# A nanobody against Gp157, replacement by replacement

The surface of Gp157 that this nanobody covers combines strands, a stretch of helix and the loops around them. It presents methionines, phenylalanines and prolines, along with polar side chains and several negatively charged aspartates.

Target sequence: MTVKNIRFINGENVIADVVEETEDTITLQDSIVAMPVSEDGVQIGFAPWAPLQDPDIDDLTVAKHHVMYITKPSPSLEEQFNKMFNRIQVQSKKIIMP

Starting nanobody: EVQLVESGGGVVQPGGSLRLSCAASGFTGRFYRMYWYRQAAGIERELIASIRGKGRTEYVDSVKGRFTISRDNSENTMYLQMNSLRAEDTGLYYCAALYFALYEPLEKYWGQGTLVTVSS

Predicted starting complex, target first:
Amino acid sequence: MTVKNIRFINGENVIADVVEETEDTITLQDSIVAMPVSEDGVQIGFAPWAPLQDPDIDDLTVAKHHVMYITKPSPSLEEQFNKMFNRIQVQSKKIIMP
Amino acid sequence: EVQLVESGGGVVQPGGSLRLSCAASGFTGRFYRMYWYRQAAGIERELIASIRGKGRTEYVDSVKGRFTISRDNSENTMYLQMNSLRAEDTGLYYCAALYFALYEPLEKYWGQGTLVTVSS
Repeated sequence: MTVKNIRFINGENVIADVVEETEDTITLQDSIVAMPVSEDGVQIGFAPWAPLQDPDIDDLTVAKHHVMYITKPSPSLEEQFNKMFNRIQVQSKKIIMP
Repeated sequence: EVQLVESGGGVVQPGGSLRLSCAASGFTGRFYRMYWYRQAAGIERELIASIRGKGRTEYVDSVKGRFTISRDNSENTMYLQMNSLRAEDTGLYYCAALYFALYEPLEKYWGQGTLVTVSS
């Protein structure tokens, strides 16, 4: 439900859906990292952050003491994430804002 | 070489049923999620159903309760059972897969589409 950009103390930048947070842990789904995919470096692609995880398991729980910060991704990045990971999208979604 | 091939499209009366198949070949990885999209004339391609993990499924409201996505794990084949078809379900139906390979960028692969026409 909640797409975040997570920087870990080891220097990795991860984009993921944060589905649960406790005092000491966060639980992620669909965690990915950026990687260059063109020789000129203009095009950036994404790769799985935990590629060896059992494909039948959705959750990846990490300890918070490895996290430097969590921030909101840009709207464009969030949209790309949602399109990639089969998040059901409503065409011309019109927000009925109070 | 990853390939997705749809089949099962055709002409059907309103209220009828069709079952679409999507056969995947050329995969060497174990991680992918699969999708059905449809495209009516003059409209952008829309996601209508997805399946991942141990059969976790999601549907848009317009097909929920009428369409069922399923997957045959042993044959890398996905199905879309379409019941209670309506004229507005007419369009090209595409399967897509998000392929996870070790140390490679994520990439979504598409089939060529299969035409479904619902008309009396």

Numbering runs sequentially along each chain and follows no antibody scheme. All replacements are in the binder, whose variable loops are CDR1, CDR2 and CDR3. Both the structures and the effects of each sequence change are inferred from computation rather than measured.

## 1. Y35R and R52A

In the starting design, Y35 of CDR1 rests against target F85 and N86, while R52 of CDR2 forms a salt bridge with target D30. The mutant should bind far less tightly than the start, which is retained. Its modelled placement is too uncertain to interpret. Losing aromatic packing, losing a charge pair, or both could be responsible.

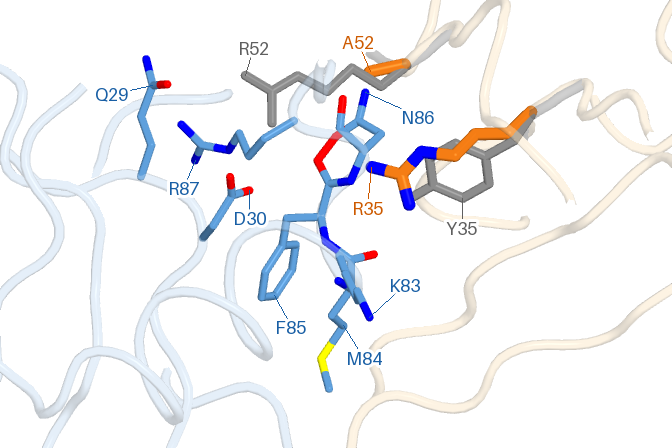
Y35R and R52A laid onto the earlier pose near target D30, F85 and N86, with old side chains gray, new ones orange and target residues blue. Only one of the repeated predictions is pictured each time, with dashes for its possible hydrogen bonds; some don't hold up in repeat predictions, and the text doesn't count them.

## 2. Y35H, S50N and R52Y

The same two positions change along with S50 of CDR2, which grazes target N86. With these replacements, the binder likely ranks alongside the start, which stays in place. H35 makes only light contact and Y52 loses the salt bridge, but N50 hydrogen bonds to the backbone of target N86, possibly compensating.

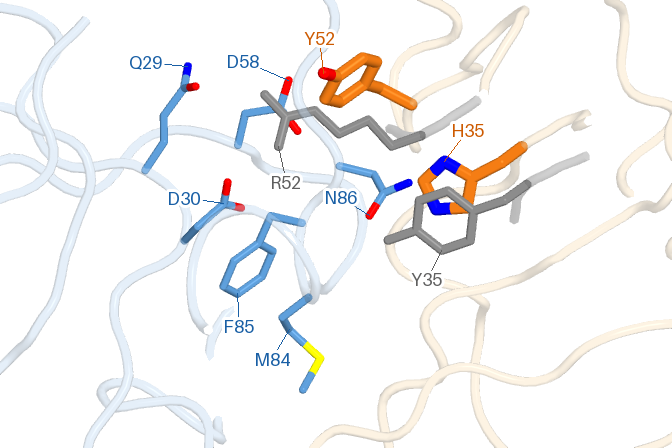
R52Y and Y35H near target D30, D58, F85 and N86.

## 3. K54R and F100G

K54 in CDR2 lies against target D56, and F100 in CDR3 against target P48. Compared with the start, the mutant shows essentially no change in predicted affinity and is set aside. R54 adds a hydrogen bond from its backbone to target D56, while G100 makes no lasting contact. The ring at position 100 may be dispensable, or gains elsewhere may mask its loss.

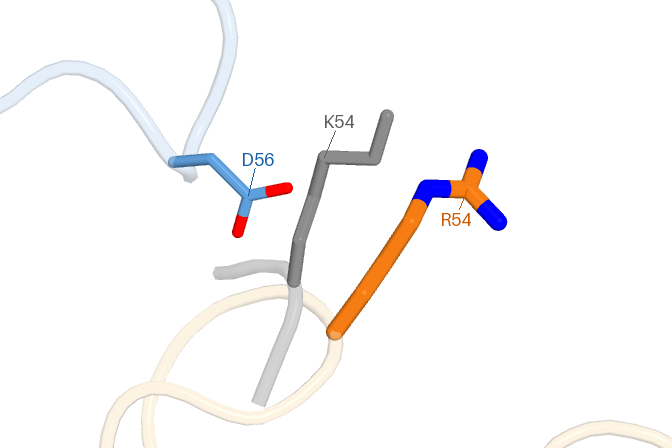
K54R beside target D56, with the old binder laid onto the new pose.

## 4. F31Y and L98W

F31 in CDR1 brushes target P55, and L98 in CDR3 sits against M84 and F85 of the target helix. The replacements are expected to weaken binding greatly and are dropped. No reliable arrangement of the complex emerges. Tryptophan may be too bulky for the space beside the helix, although its effect is not isolated.

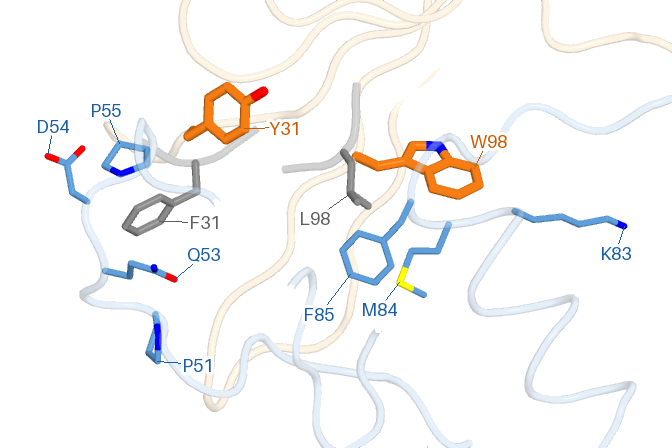
L98W and F31Y laid onto the earlier pose near target P55, M84 and F85.

## 5. F31H and L106S

F31 now changes with L106 of CDR3, which contacts target A47, P48 and M84 and shares a backbone hydrogen bond with target F46. The predicted effect is reduced binding, so the start remains the best design so far. The new contacts are uncertain, but a small, polar serine would plausibly cover this hydrophobic patch poorly.

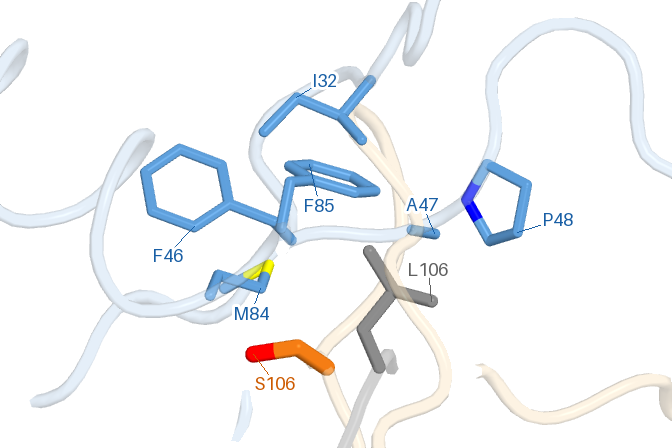
L106S laid onto the earlier pose near target F46, A47, P48 and M84.

## 6. F31T, K54S and P105V

F31 skims target P55, K54 meets target D56, and P105 in CDR3 rests on target M35 and V37. With all three replaced, the binder appears in the prediction to bind more tightly, and it becomes the best design so far.

V105 extends its packing to target G45 and F46, S54 hydrogen bonds to target D58, and T31 has no persistent partner. Elsewhere, binder Y32 gains target P48, while binder R56 loses its salt bridge to target D58 and binder L102 leaves target P51. The wider strand contact or the new hydrogen bond could explain the gain.

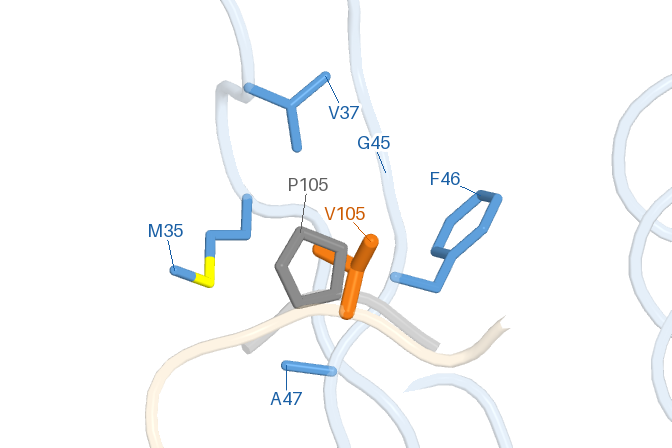
P105V beside target M35, V37, G45 and F46.

## 7. R30I, Y59D and F100V

R30 in CDR1 touches target P55 and hydrogen bonds to the backbone of target Q53. Y59 in CDR2 grazes target I88, and F100 now covers target P48 and P51. The mutant should bind about as well as the best design so far, and is not adopted. I30 and D59 make only glancing contacts, while V100 still reaches target P48. None of the old side chains seems essential.

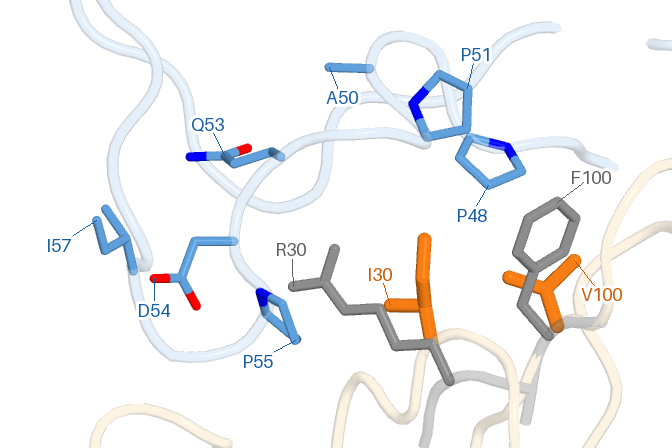
R30I and F100V near target P48, P51, Q53 and P55.

## 8. R33S, F100E and L106R

R33 in CDR1 forms a salt bridge with target D30 and leans on target F85. F100 covers target P48 and P51, and L106 contacts target P48, M84 and F85. With these replacements, the binder likely ranks far below the best design so far, which stands. The complex cannot be modelled with confidence. Removing a charge pair and placing charges against nonpolar surface could each be costly.

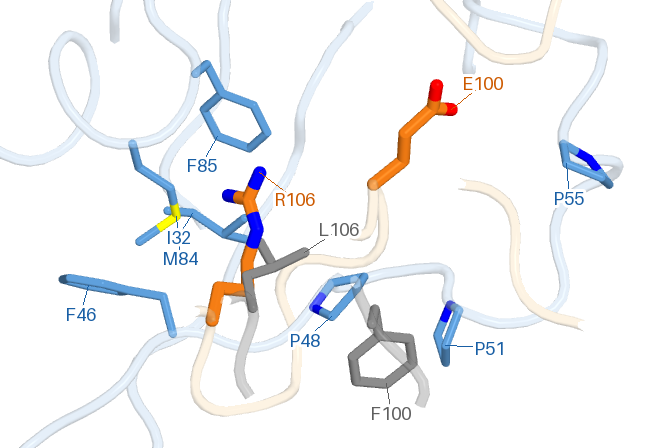
L106R and F100E laid onto the earlier pose near target P48, P51, M84 and F85.

## 9. F100S and V105P

F100 lies over target P48 and P51, while V105 spans target M35, V37, G45 and F46. Compared with the best design so far, the mutant shows a gain in predicted affinity, and both replacements are carried forward.

S100 keeps only target P48, and the restored P105 just brushes target F46. However, binder L102 now settles on target P51 and L52, and binder Y103 on target P51. A smaller residue at 100 may let its CDR3 neighbours approach, though the earlier mutants with glycine or valine there show no such gain.

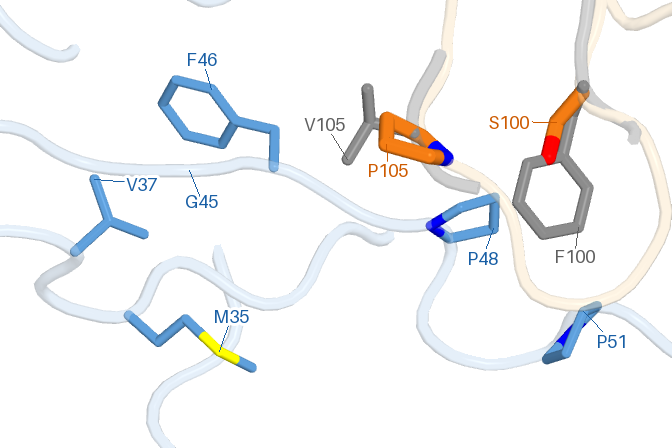
V105P and F100S near target M35, V37, F46, P48 and P51.

## 10. E58Y and L102M

Binder E58 in CDR2 lies against target I88, and L102 against target P51 and L52. These replacements are expected to weaken binding and are not kept. Y58 preserves its contact, while M102 holds only target L52. Branched leucine may fit this loop better than flexible methionine, but the cost could equally come from Y58.

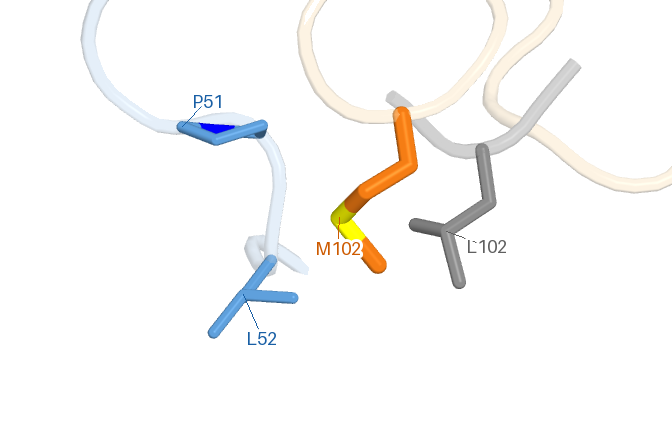
L102M beside target P51 and L52.

## 11. R56L and L102F

R56 in CDR2 lightly touches target Q29 and D58, and L102 again starts on target P51 and L52. The replacements leave predicted binding basically as it was, and the best design so far is unchanged. L56 grazes target D58, and F102 retains only target L52. Losing target P51 therefore seems insufficient to explain the previous result.

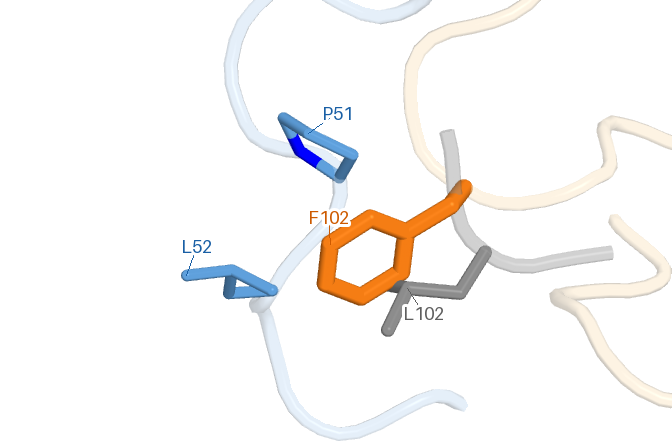
L102F beside target P51 and L52.

## 12. R52Y and S54E

In CDR2, R52 now hydrogen bonds to target Q29, and S54 to target D58. With both replaced, the modelled binder appears to bind much less tightly and is discarded.

Y52 trades its bond for contact with target D58. E54 gains packing and backbone-mediated hydrogen bonds, but brings its negative charge close to that same aspartate. Repulsion is a plausible cause, particularly as mutant 2 tolerates Y52, albeit in a different setting.

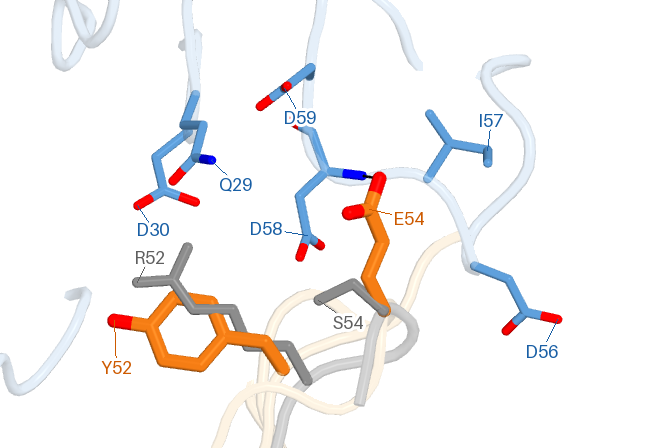
S54E and R52Y near target Q29, I57 and D58.

## 13. S50T, R52K and R56S

S50 grazes target I88, R52 bonds to target Q29, and R56 skims target Q29 and D58. This CDR2 mutant should bind less tightly than the best design so far and is dropped. K52 keeps the hydrogen bond and meets target D58, T50 has no stable contact, and S56 remains marginal. The contacts do not readily explain the decline.

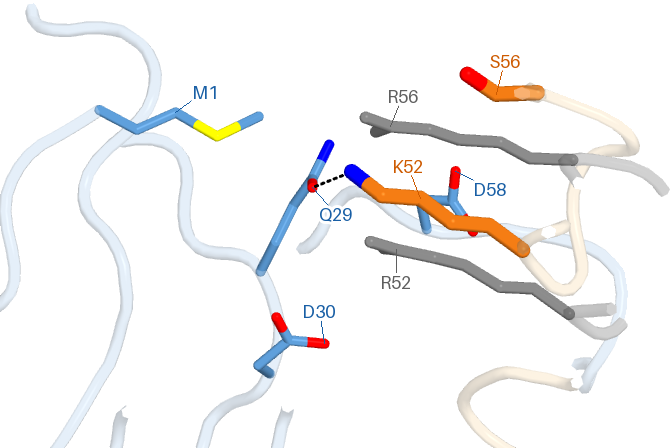
R52K and R56S near target Q29, D30 and D58.

## 14. R52G and S54G

Glycines replace the side chains that hydrogen bond to target Q29 and D58. The binder likely ranks far below the best design so far, so neither is kept. Both bonds vanish, as does the salt bridge between binder R33 and target D30. Glycine offers no side-chain bonding and may also loosen CDR2, disturbing contacts beyond it.

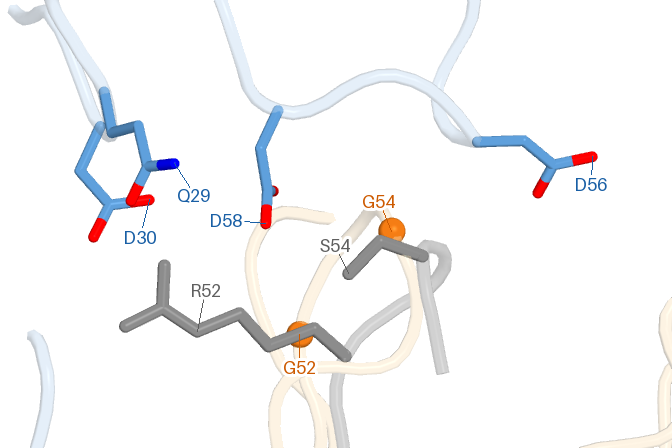
S54G and R52G near target Q29, D30, D56 and D58.

## 15. R30S and T31F

In CDR1, R30 rests on target P55, while T31 has no consistent contact. Relative to the best design so far, the mutant shows a gain in computed affinity and takes its place. S30 maintains the contact with target P55, and the restored F31 brushes the same proline. Such small differences do not reveal why the pair helps or which replacement matters more.

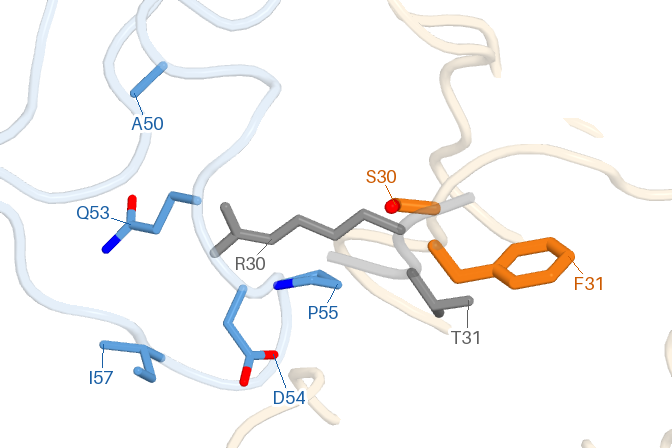
R30S and T31F near target Q53, D54 and P55.

## 16. S30L and S50D

S30 touches target P55, and S50 sits at the edge of target I88. The replacements are expected to weaken binding sharply and are rejected. L30 keeps the proline contact, while D50 finds no steady partner. An unpaired carboxylate near the interface may be costly to strip of water, but the contacts alone do not account for so large a loss.

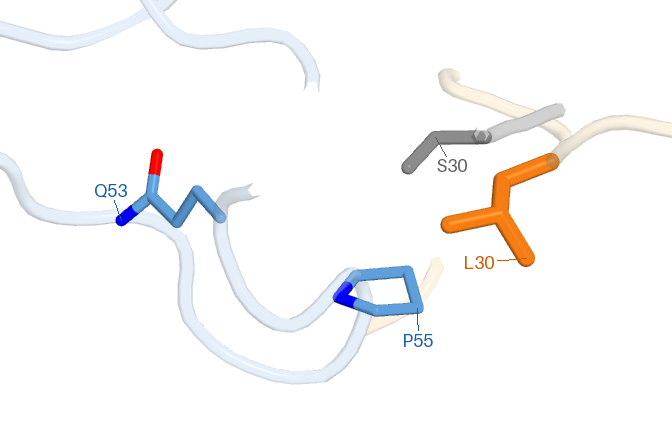
S30L beside target Q53 and P55.

## 17. Y32V and L102Q

Y32 in CDR1 lies against target P48, and L102 against target P51 and L52. The predicted effect is to reduce binding, so the best design so far stands. V32 contacts target F85 instead, Q102 keeps only target L52, and binder S100 loses target P48. Poorer coverage of the two prolines together may be the reason.

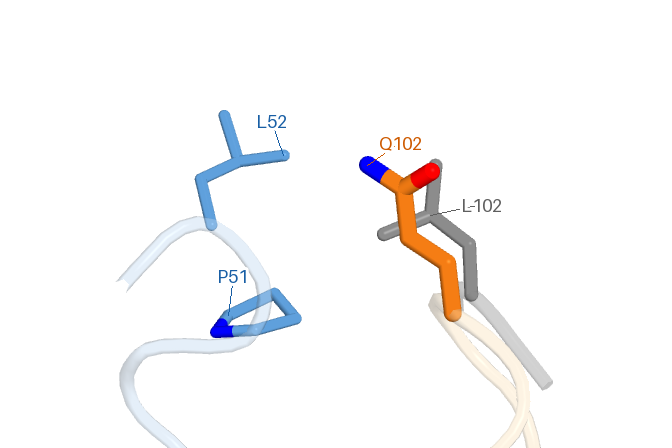
L102Q beside target P51 and L52.

## 18. F31Y and S100R

F31 brushes target P55, and S100 sits on target P48. With both replaced, the binder appears in the prediction to bind far less tightly, and the pair is dropped.

Y31 remains peripheral, while R100 keeps its contact and hydrogen bonds to the backbone of target Q53. Binder Y32 shifts from target P48 to target D30 and F85, and binder Y103 loses target P51. The long, charged arginine may disrupt its neighbours' packing, although Y31 also occurs in mutant 4 and cannot be cleared.

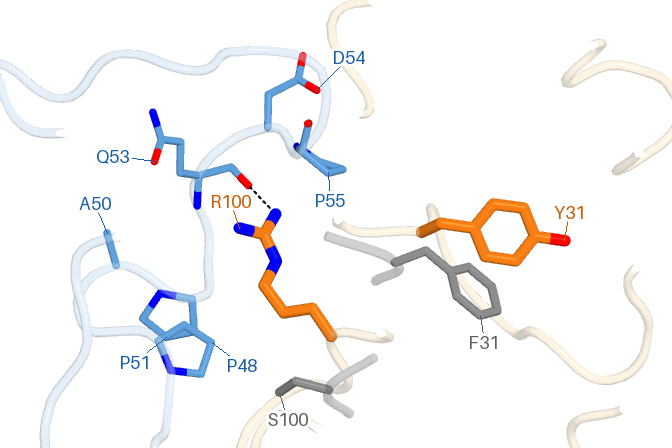
S100R and F31Y near target P48, P51, Q53 and P55.

## What Gp157 wants from a binder

The best design overall is mutant 15. It differs from the start by R30S, K54S and F100S, since positions 31 and 105 return to their original residues. It is predicted to bind far better than the start, with a confidently modelled interface.

Final nanobody: EVQLVESGGGVVQPGGSLRLSCAASGFTGSFYRMYWYRQAAGIERELIASIRGSGRTEYVDSVKGRFTISRDNSENTMYLQMNSLRAEDTGLYYCAALYSALYEPLEKYWGQGTLVTVSS

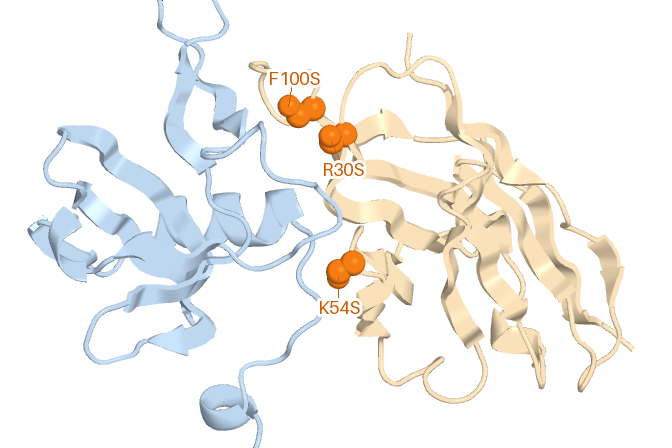
The final complex, with the target pale blue, the binder pale orange and side chains that differ from the start shown as orange spheres.

The predictions favor a hydrophobic centre supplied largely by CDR3. Binder L98 and L106 cover target M84 and F85, and L106 also pairs its backbone with target F46. Binder Y32, L102 and Y103 cover the target's P48, P51 and L52 patch, with phenylalanine apparently tolerated at 102. On the flanks, binder P105 meets target M35 and V37, while binder Y35 and framework L47 together cover target F85, N86 and I88.

Around this centre, the predictions favor matched polar partners: binder R33 for target D30, binder R52 for target Q29, and a small, neutral hydrogen bond donor at binder 54 for target D58. Serine suffices at binder positions 30 and 100.

Because every mutant combines replacements, advice on any single position remains an inference. With that caution, the predictions favor avoiding acidic residues at binder 50 and 54, charged residues at 35, 100 and 106, tryptophan at 98, small polar residues at 106, and paired glycines at 52 and 54.